# Worked Example: Point Mutations in a Nanobody against a Roadblock/LAMTOR2 Domain Protein

The target is a Roadblock/LAMTOR2 domain-containing protein from an unclassified *Caldivirga*.

Target sequence: MSKSGLMVRLRELVDSYLRDVGGDVLGIIITNDEGLPIMYRTLIDLDVNAISALYTLAANQLKGLGLKTRLGDVEYMLVSYSGYVLYAERLYGDLTLIAVAGKDASIGIVMYVTGKYAERFNESLRSMKTG

Starting nanobody, numbered sequentially along the chain: QVQLVESGGGLVQTGGSLRLSCAASGRISSTALIGWFRQAPGKEREFVSSIDLSRGNTFYANSVKGRFTISRDNAKNTVYLQMNSLKAEDTAVYYCAADLDDLYVIYPAEFYDYWGQGTQVTVSS

Co-folded model of the target and the binder:
Amino acid sequence: MSKSGLMVRLRELVDSYLRDVGGDVLGIIITNDEGLPIMYRTLIDLDVNAISALYTLAANQLKGLGLKTRLGDVEYMLVSYSGYVLYAERLYGDLTLIAVAGKDASIGIVMYVTGKYAERFNESLRSMKTG
Amino acid sequence: QVQLVESGGGLVQTGGSLRLSCAASGRISSTALIGWFRQAPGKEREFVSSIDLSRGNTFYANSVKGRFTISRDNAKNTVYLQMNSLKAEDTAVYYCAADLDDLYVIYPAEFYDYWGQGTQVTVSS
């Protein structure tokens, strides 16, 4: 796939996702397992590097918990902060989609729509060199 | 149309420092993503660092984190890469790259539309 075509598809996919969550998601980050984001778009001022890096540290601790206690793999994370909600869902390989939502977001919609879009993101990302 | 010109490369001893500059001309969006990539002989081009000009988010490859610092001029037409504690494995041609899309894609090189000609950095022992 040409570079222009993949970028257009990714932009259209992100635009469609942000529309379908109804304005509840204020930032989307896709990060690797080292905490380096591959892509992001934010509608508010977010520290993307800090979110990606610190989420990854926390996720590694939760992964360790699941392994040590034999509860299994982490499939998603939902954290409610005083100002925002962070929802993170595993994509293919070592990638994770992180959505930052407003405190008053419809969390059920965020989780449902994010899960629905995860496979479409996976399709686009498999054609990328994610490094 | 954007043109990028790198400068500041050269020969330096292990442990030394260099500062690379990327001068941008033409229509640079206030939302541009400016990145540094490097390519050693026989290797693929790899991500080094980037800065989002809209909010100032900075990103670093793990291999350079803590040693390299990306920054920008107050005029916002020049991006710098301060390279400290240089090692032999940092030897490469360093490229400045820019993407003007409103979706930030950080490290796959194929998503950057504009590229400079490159500047050679050689680290000798």

Structures and outcomes here are computed, not measured: each verdict on binding reflects how a structure prediction model rated the modelled interface.

1. The mutation is Y104→K, in CDR3 of the nanobody. In the starting design, binder Y104 pairs backbone to backbone with target Y40 and rests its ring on that same residue. Predicted binding affinity following Y104→K turns out higher, so K104 enters the working design. The new lysine keeps both the backbone pairing and the packing against target Y40. Probably the long carbon chain of lysine can cover the tyrosine much as a ring did, although this doesn't explain why the mutant should be better. Nearby, binder Y107 loses its contact with target P37, and P108 its contact with target I38.

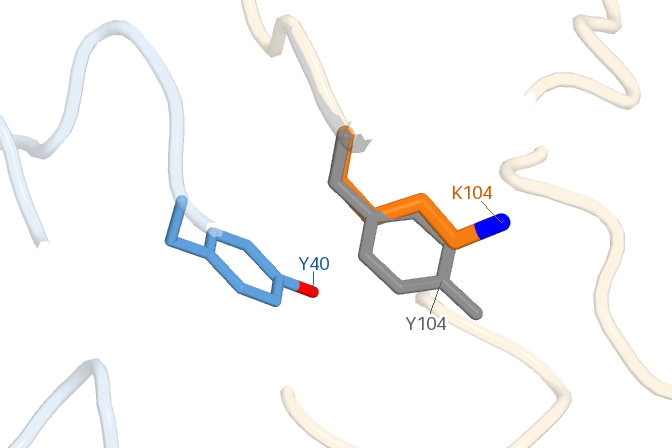
Close-up of Y104→K beside target Y40, with the old side chain gray, the new one orange and the target blue. Only one of the repeated predictions is pictured each time, with dashes for its possible hydrogen bonds; the text follows the consensus of the predictions, so the two can differ.

2. The next mutant combines R55→L in CDR2 with L103→F, Y107→R and Y112→E in CDR3. Binder R55 hydrogen-bonds to target T42. L103 sits among target L10, R11, V14, M39 and R41. Y107 hydrogen-bonds to target N32 and packs on L36, I38 and T130, while Y112 only grazes target K3. Logged: R55→L/L103→F/Y107→R/Y112→E. Predicted affinity for the target: much worsened. The working design stays as it was. The model doesn't place this mutant reliably on the target, so its new contacts can't be read, and the four mutations can't be told apart.

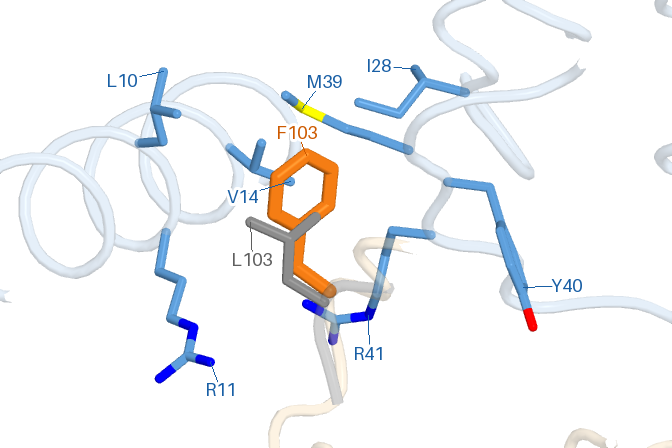
Close-up of L103→F, with target L10, R11, V14, I28, M39, Y40 and R41.

3. Three CDR3 mutations come together: L103→I, V105→F and F111→R. Binder L103 has the contacts just described, and V105 packs on target M7. F111 lies against target K3, L6, M7, L10 and M128, and its backbone hydrogen-bonds to K3. Honestly, the L103→I/V105→F/F111→R mutant looks like a step backward in the prediction, and it is set aside. I103 loses target L10 but keeps its other neighbors, and F105 moves to target L10 and M39. R111 retains only M7 and sits near target R11. Two like charges close together, in place of a greasy ring, are a likely part of the cost, though the mutations aren't separated.

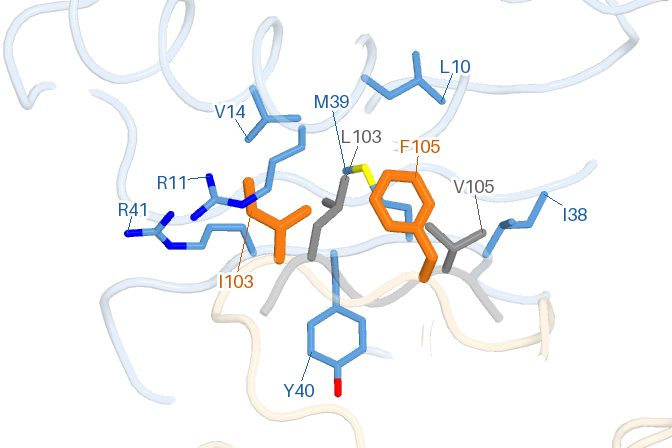
Close-up of L103→I and V105→F, with target L10, R11, V14, I38, M39, Y40 and R41.

4. This mutant carries R55→N in CDR2 and D101→S, P108→Q and A109→P in CDR3. Binder R55 hydrogen-bonds to target T42. D101 packs on target M7 and forms a salt bridge with R11, P108 packs on M128 and K129, and A109 has no lasting target contact. Comment attached to R55→N/D101→S/P108→Q/A109→P: seems to help binding, as modelled. All four mutations join the working design. N55 makes only slight contact with target D45 and L46, S101 hydrogen-bonds to R11 and packs on it, Q108 keeps M128, and P109 still touches nothing steadily. Binder D99 now forms a salt bridge with target R11, which may make up for the charge lost at position 101. N57 also gains a hydrogen bond to the backbone of target L46.

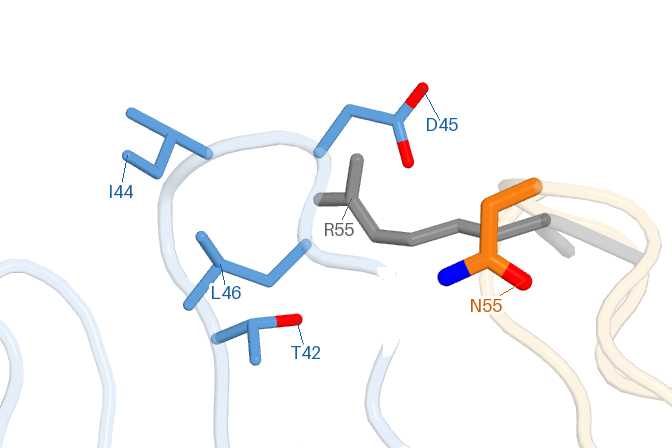
Close-up of R55→N, with target T42, I44, D45 and L46.

5. Here a single mutation, F111→D, is made in CDR3. In the working design, binder F111 packs on target M7 and L10. Predicted binding affinity following F111→D turns out lower, and F111 is retained. D111 still touches target M7 but loses L10, and binder D99 gives up its salt bridge with target R11. A short, charged side chain is probably a poor substitute for an aromatic ring beside nonpolar residues.

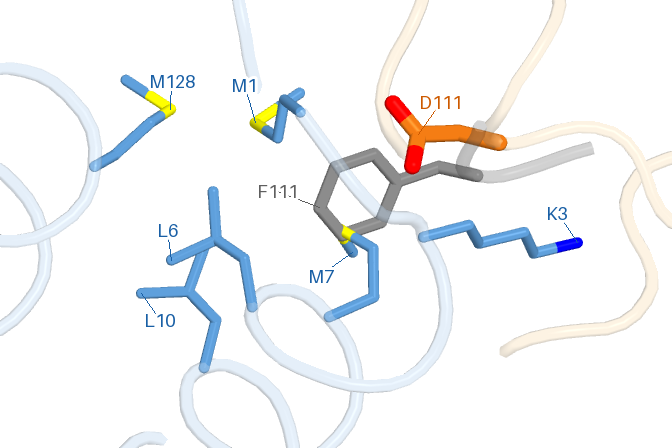
Close-up of F111→D, with target M1, K3, L6, M7, L10 and M128.

6. Three CDR3 positions change: K104→G, I106→V and P109→A. Binder K104 pairs with the backbone of target Y40 and packs on its side chain. I106 packs on target P37, I38 and Y40 and pairs backbone to backbone with I38, while P109 has no steady contact. Logged: K104→G/I106→V/P109→A. Predicted affinity for the target: much worsened. The working design is unchanged. Both backbone pairings survive, but G104 no longer packs on target Y40, and V106 packs only on Y40. The likely lesson is that backbone pairing alone is not enough when side chains shrink, although salt bridges from binder D99 and D113 to target R11 disappear as well.

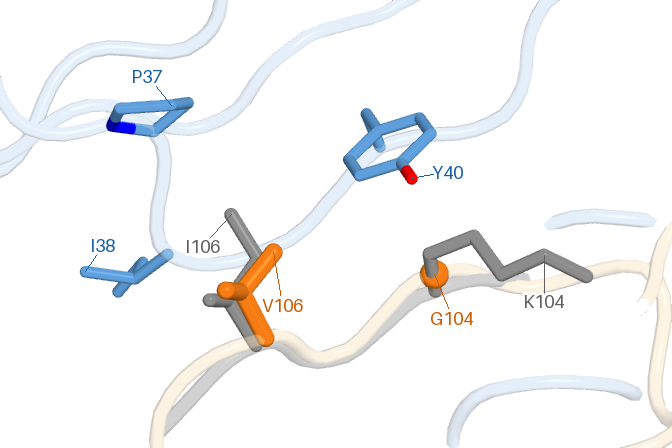
Close-up of I106→V and K104→G, with target P37, I38 and Y40.

7. The mutant joins N55→Q in CDR2 to D102→N and I106→F in CDR3. Binder N55 slightly touches target D45 and L46, D102 packs on R41, and I106 has the packing and backbone pairing already described. Honestly, the N55→Q/D102→N/I106→F mutant looks like a step backward on the computed ranking, so none of it is kept. Q55 packs on target D45 and N102 still packs on R41. F106, however, retains only P37, losing target I38 and Y40 along with the backbone pairing. The larger ring may not fit where isoleucine did, but the mutations were not tested separately.

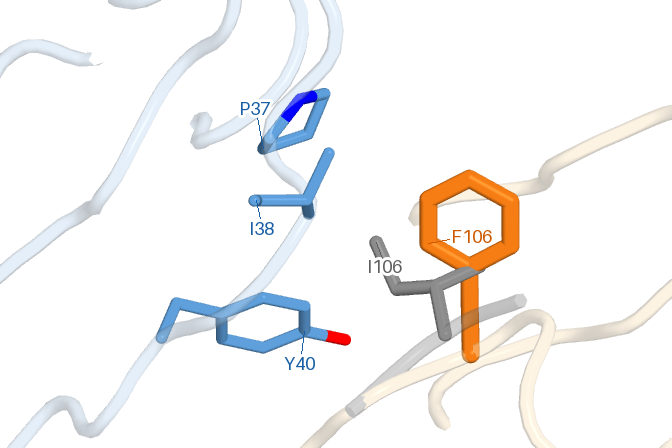
Close-up of I106→F, with target P37, I38 and Y40.

8. D99→Q, E110→L and D113→H all fall in CDR3. Binder D99 and D113 each form a salt bridge with target R11, and E110 packs on target K3. Comment attached to D99→Q/E110→L/D113→H: seems not to matter for binding, according to the prediction. The working design keeps its original residues. Q99 makes no steady contact, L110 still packs on target K3, and H113 packs on M7. Two salt bridges vanish without a predicted penalty; the contacts don't clearly explain why.

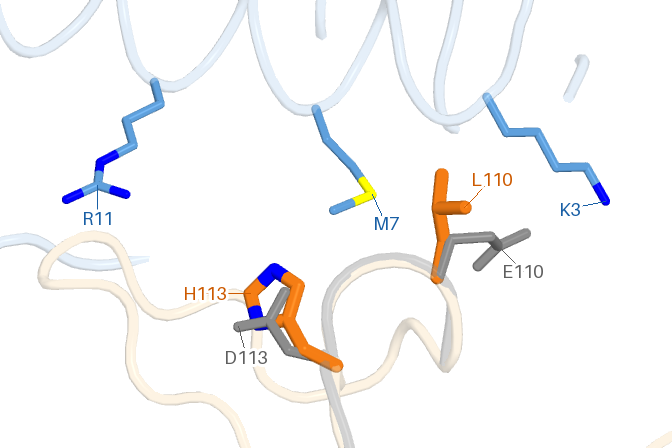
Close-up of E110→L and D113→H, with target K3, M7 and R11.

9. L103→S tests one CDR3 position by itself. Binder L103 packs on target L10, R11 and V14. Predicted binding affinity following L103→S turns out lower, and L103 stays. S103 packs on target R11 and R41 and hydrogen-bonds to D15, but no longer reaches L10 or V14. The new polar contact apparently doesn't repay the nonpolar packing lost with the larger side chain.

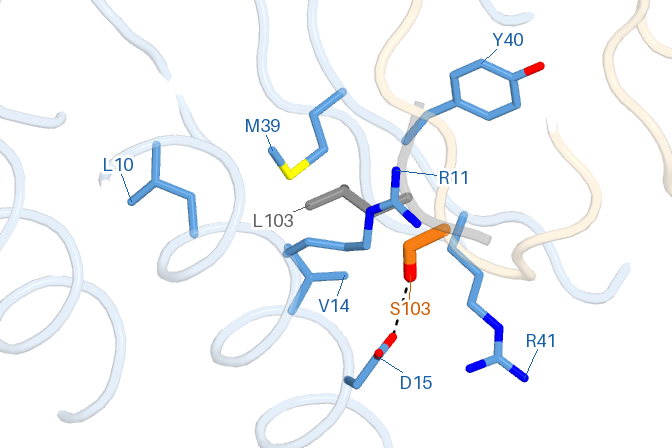
Close-up of L103→S, with target L10, R11, V14, D15, M39, Y40 and R41.

10. D52→N in CDR2 is combined with L103→Y and V105→W in CDR3. Binder D52 hydrogen-bonds to target Y40, L103 packs on L10, R11 and V14, and V105 packs on M39. Logged: D52→N/L103→Y/V105→W. Predicted affinity for the target: much worsened. The working design is not altered. N52 keeps its hydrogen bond, Y103 gains target D15, M39 and R41 but loses L10, and W105 adds L10. More contacts thus accompany a much poorer prediction. Crowding by two large rings is one possible reason, and the contacts alone don't settle it.

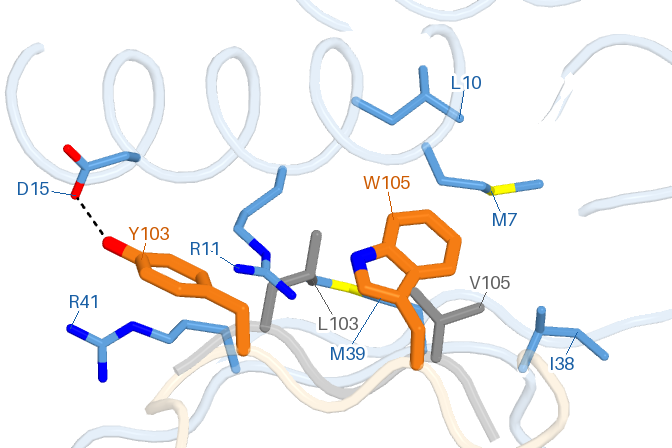
Close-up of L103→Y and V105→W, with target M7, L10, R11, D15, I38, M39 and R41.

11. The mutations are T31→R in CDR1, S54→G in CDR2 and D99→Q in CDR3. Binder T31 and S54 have no steady target contact, while D99 forms a salt bridge with target R11. Honestly, the T31→R/S54→G/D99→Q mutant looks like an improvement, at least as predicted, and all three mutations are carried forward. R31 forms a salt bridge with target D45, G54 just meets D45, and Q99 has no steady contact. The new pairing of opposite charges at D45 plausibly helps, though the mutant doesn't isolate it. Binder N57 also gains a hydrogen bond to the backbone of target V48.

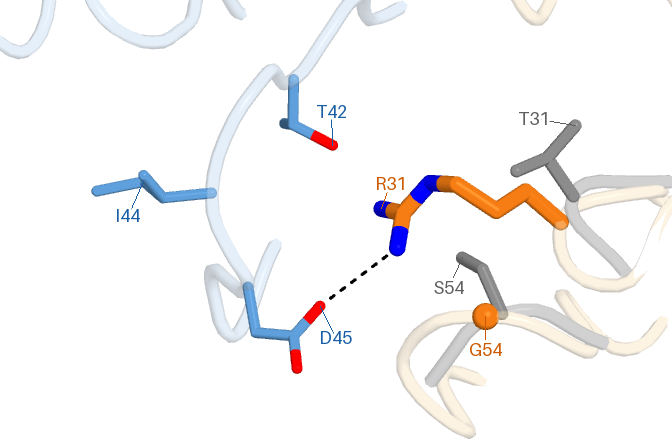
Close-up of T31→R and S54→G, with target T42, I44 and D45.

12. N57→Y changes one residue in CDR2. Binder N57 hydrogen-bonds to the backbone of target L46 and V48 and packs on V48. Comment attached to N57→Y: seems not to matter for binding in the model. N57 remains in the working design. Y57 instead hydrogen-bonds to target D45 and packs on L46 and D47. One set of polar and packing contacts appears to be traded for another of similar worth.

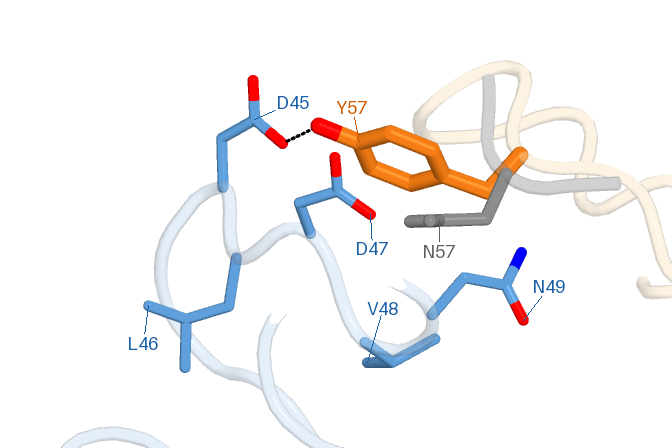
Close-up of N57→Y, with target D45, L46, D47, V48 and N49.

13. This mutant combines R31→N in CDR1, G54→R in CDR2, and S101→D and K104→Y in CDR3. Binder R31 has its salt bridge with target D45, G54 barely meets D45, S101 packs on R11, and K104 pairs with and packs on Y40. Predicted binding affinity following R31→N/G54→R/S101→D/K104→Y turns out unchanged, and the working design stands. N31 loses the D45 contact, but R54 hydrogen-bonds to both the side chain and backbone of target T42. D101 forms a salt bridge with R11 while binder D113 loses its own, and Y104 keeps the lysine's contacts. Gains and losses may simply balance.

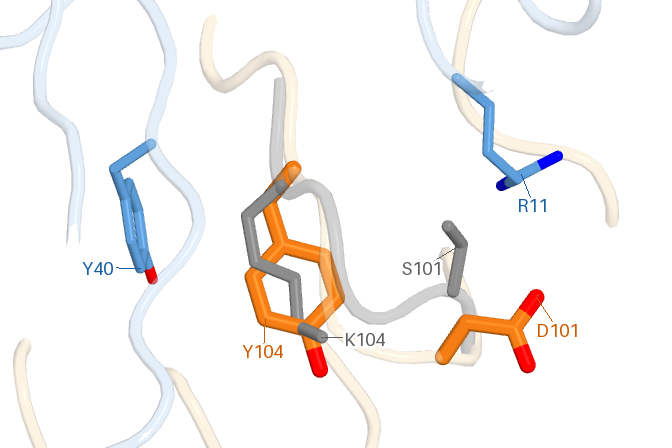
Close-up of K104→Y and S101→D, with target R11 and Y40.

14. F59→L in CDR2 accompanies L103→V, F111→Y and D113→E in CDR3. Binder F59 packs on target P37, Y40, V48 and N49, and L103 on L10, R11 and V14. F111 packs on M7 and L10, with a backbone hydrogen bond to R11, and D113 forms a salt bridge with R11. Logged: F59→L/L103→V/F111→Y/D113→E. Predicted affinity for the target: much worsened. Nothing is carried forward. L59 retains only P37. V103 loses L10 but gains M39 and R41, Y111 shifts to M7 and V8, and E113 has no steady contact. Lost nonpolar packing is a likely contributor, with no single mutation identified as the cause.

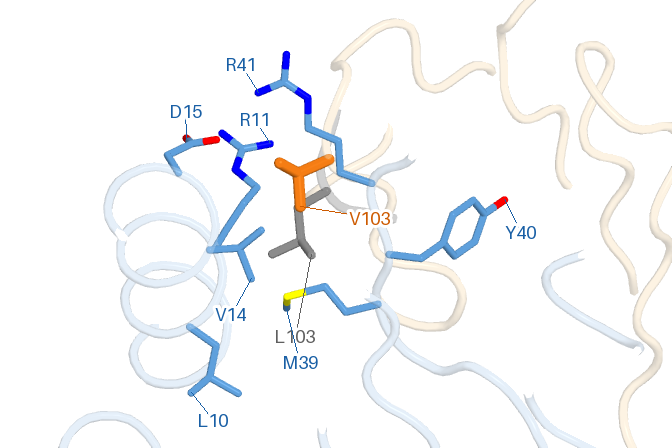
Close-up of L103→V, with target L10, R11, V14, D15, M39, Y40 and R41.

15. The set is F59→N in CDR2 with Y107→H, Q108→F and F111→M in CDR3. Binder F59 and F111 have the contacts just given, Y107 packs on target I38, and Q108 packs on M128. Honestly, the F59→N/Y107→H/Q108→F/F111→M mutant looks like a large step backward in the computed ranking, and the working design is kept. N59 has only faint contact with target P37 and N49. H107 and F108 hold their old contacts, while M111 exchanges L10 for M128. Small, polar asparagine probably fills the place of the F59 ring poorly, but the other changes can't be excluded.

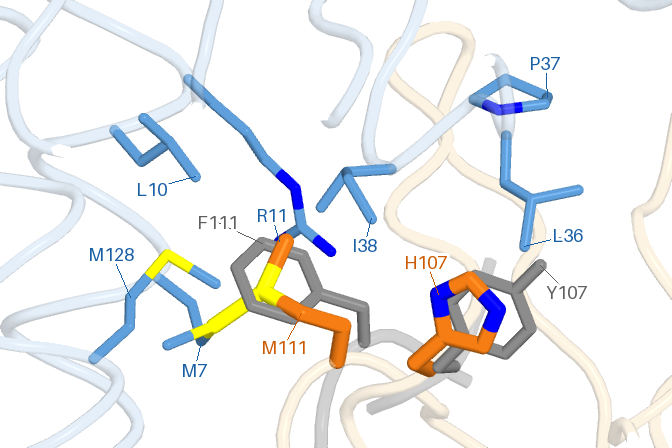
Close-up of F111→M and Y107→H, with target M7, L10, R11, L36, P37, I38 and M128.

16. F59→V in CDR2 is joined by I106→P, Y107→F and E110→R in CDR3. Binder F59 packs on target P37, Y40, V48 and N49. I106 packs on P37, I38 and Y40 and pairs with the I38 backbone, Y107 packs on I38, and E110 on K3. Comment attached to F59→V/I106→P/Y107→F/E110→R: seems to hurt binding badly, as predicted. The working design is unchanged. V59 keeps only P37, and P106 loses both P37 and the backbone pairing. F107 adds L36, and R110 moves to S4 and V8. Proline generally suits backbone pairing poorly, so I106→P is a plausible contributor, not a proven one.

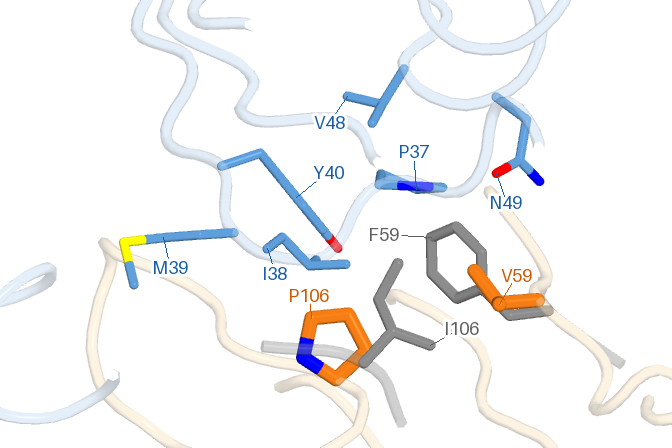
Close-up of I106→P and F59→V, with target P37, I38, M39, Y40, V48 and N49.

17. E110→A trims one CDR3 side chain. Binder E110 packs on target K3. Predicted binding affinity following E110→A turns out unchanged, and E110 is retained. A110 makes only slight contact with target K3 and M7. The glutamate's contact with the lysine therefore seems to contribute little.

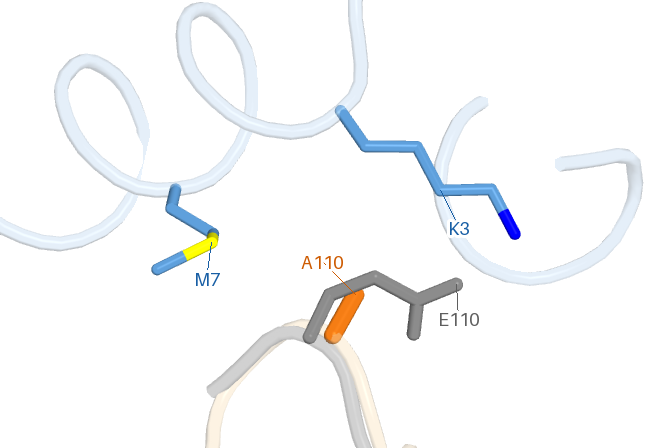
Close-up of E110→A, with target K3 and M7.

18. S101→R places a large, positive side chain in CDR3. Binder S101 packs on target R11. Logged: S101→R. Predicted affinity for the target: maintained. S101 is kept. R101 still packs on R11 despite the like charge. Binder L103 loses target L10 but gains M39 and Y40, and N55 gains a hydrogen bond to T42; these shifts may offset the repulsion.

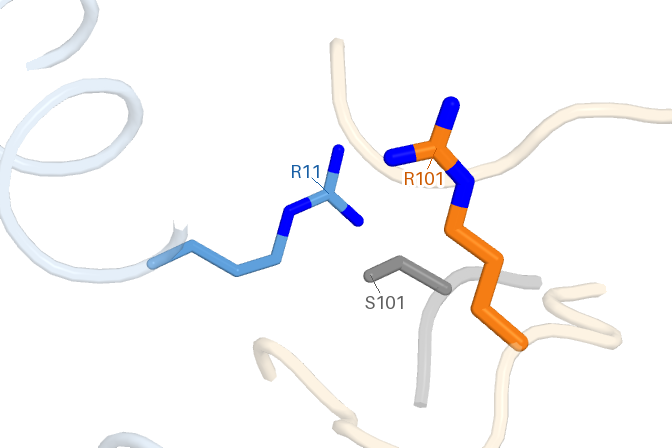
Close-up of S101→R, with target R11.

The overall best is the working design reached with T31→R/S54→G/D99→Q, which also carries Y104→K and R55→N/D101→S/P108→Q/A109→P. It is predicted to bind far better than the starting nanobody.

Final nanobody: QVQLVESGGGLVQTGGSLRLSCAASGRISSRALIGWFRQAPGKEREFVSSIDLGNGNTFYANSVKGRFTISRDNAKNTVYLQMNSLKAEDTAVYYCAAQLSDLKVIYQPEFYDYWGQGTQVTVSS

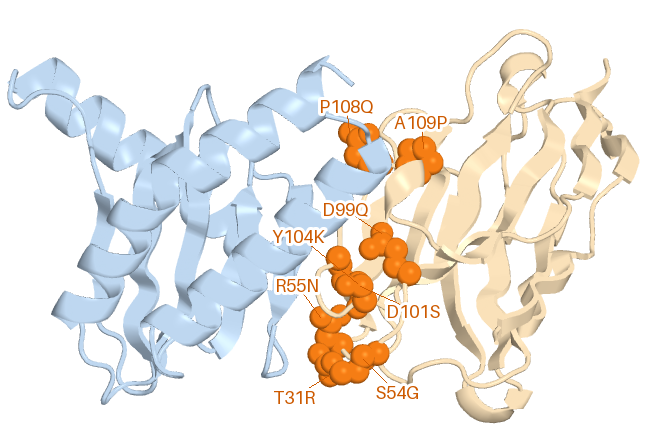
The whole final complex, with the target pale blue, the binder pale orange and the side chains that differ from the start shown as orange spheres.

**What this target wants from a binder**

The predictions favor a nonpolar core in CDR3. Binder L103 is the clearest case: serine alone lowers the prediction, and isoleucine, valine, phenylalanine and tyrosine all appear in losing combinations. Leucine reaches target L10, R11 and V14. At position 111, an aromatic phenylalanine against M7 and L10 is favored; aspartate alone is worse, and arginine, tyrosine and methionine fare badly in company.

Along the target strand, I106 combines packing with backbone pairing to I38. Valine, phenylalanine and proline there all belong to losing mutants, so isoleucine is the safer choice, though never tested singly. Position 104 accepts lysine or tyrosine, both of which cover target Y40; glycine is best avoided. In CDR2, F59 deserves the same caution: leucine, asparagine and valine each lose most of its packing, always in much poorer combinations.

Charge matters more selectively. An arginine at position 31 can meet target D45, and its mutant is favored, but N31 is tolerated when other residues change with it. Near target R11, individual acids seem replaceable, and position 101 accepts serine, aspartate or arginine. Positions 57 and 110 also tolerate some change. The predictions thus favor preserving the nonpolar core and strand pairing first, then adjusting charge at the edges, without assuming that more contacts mean better binding.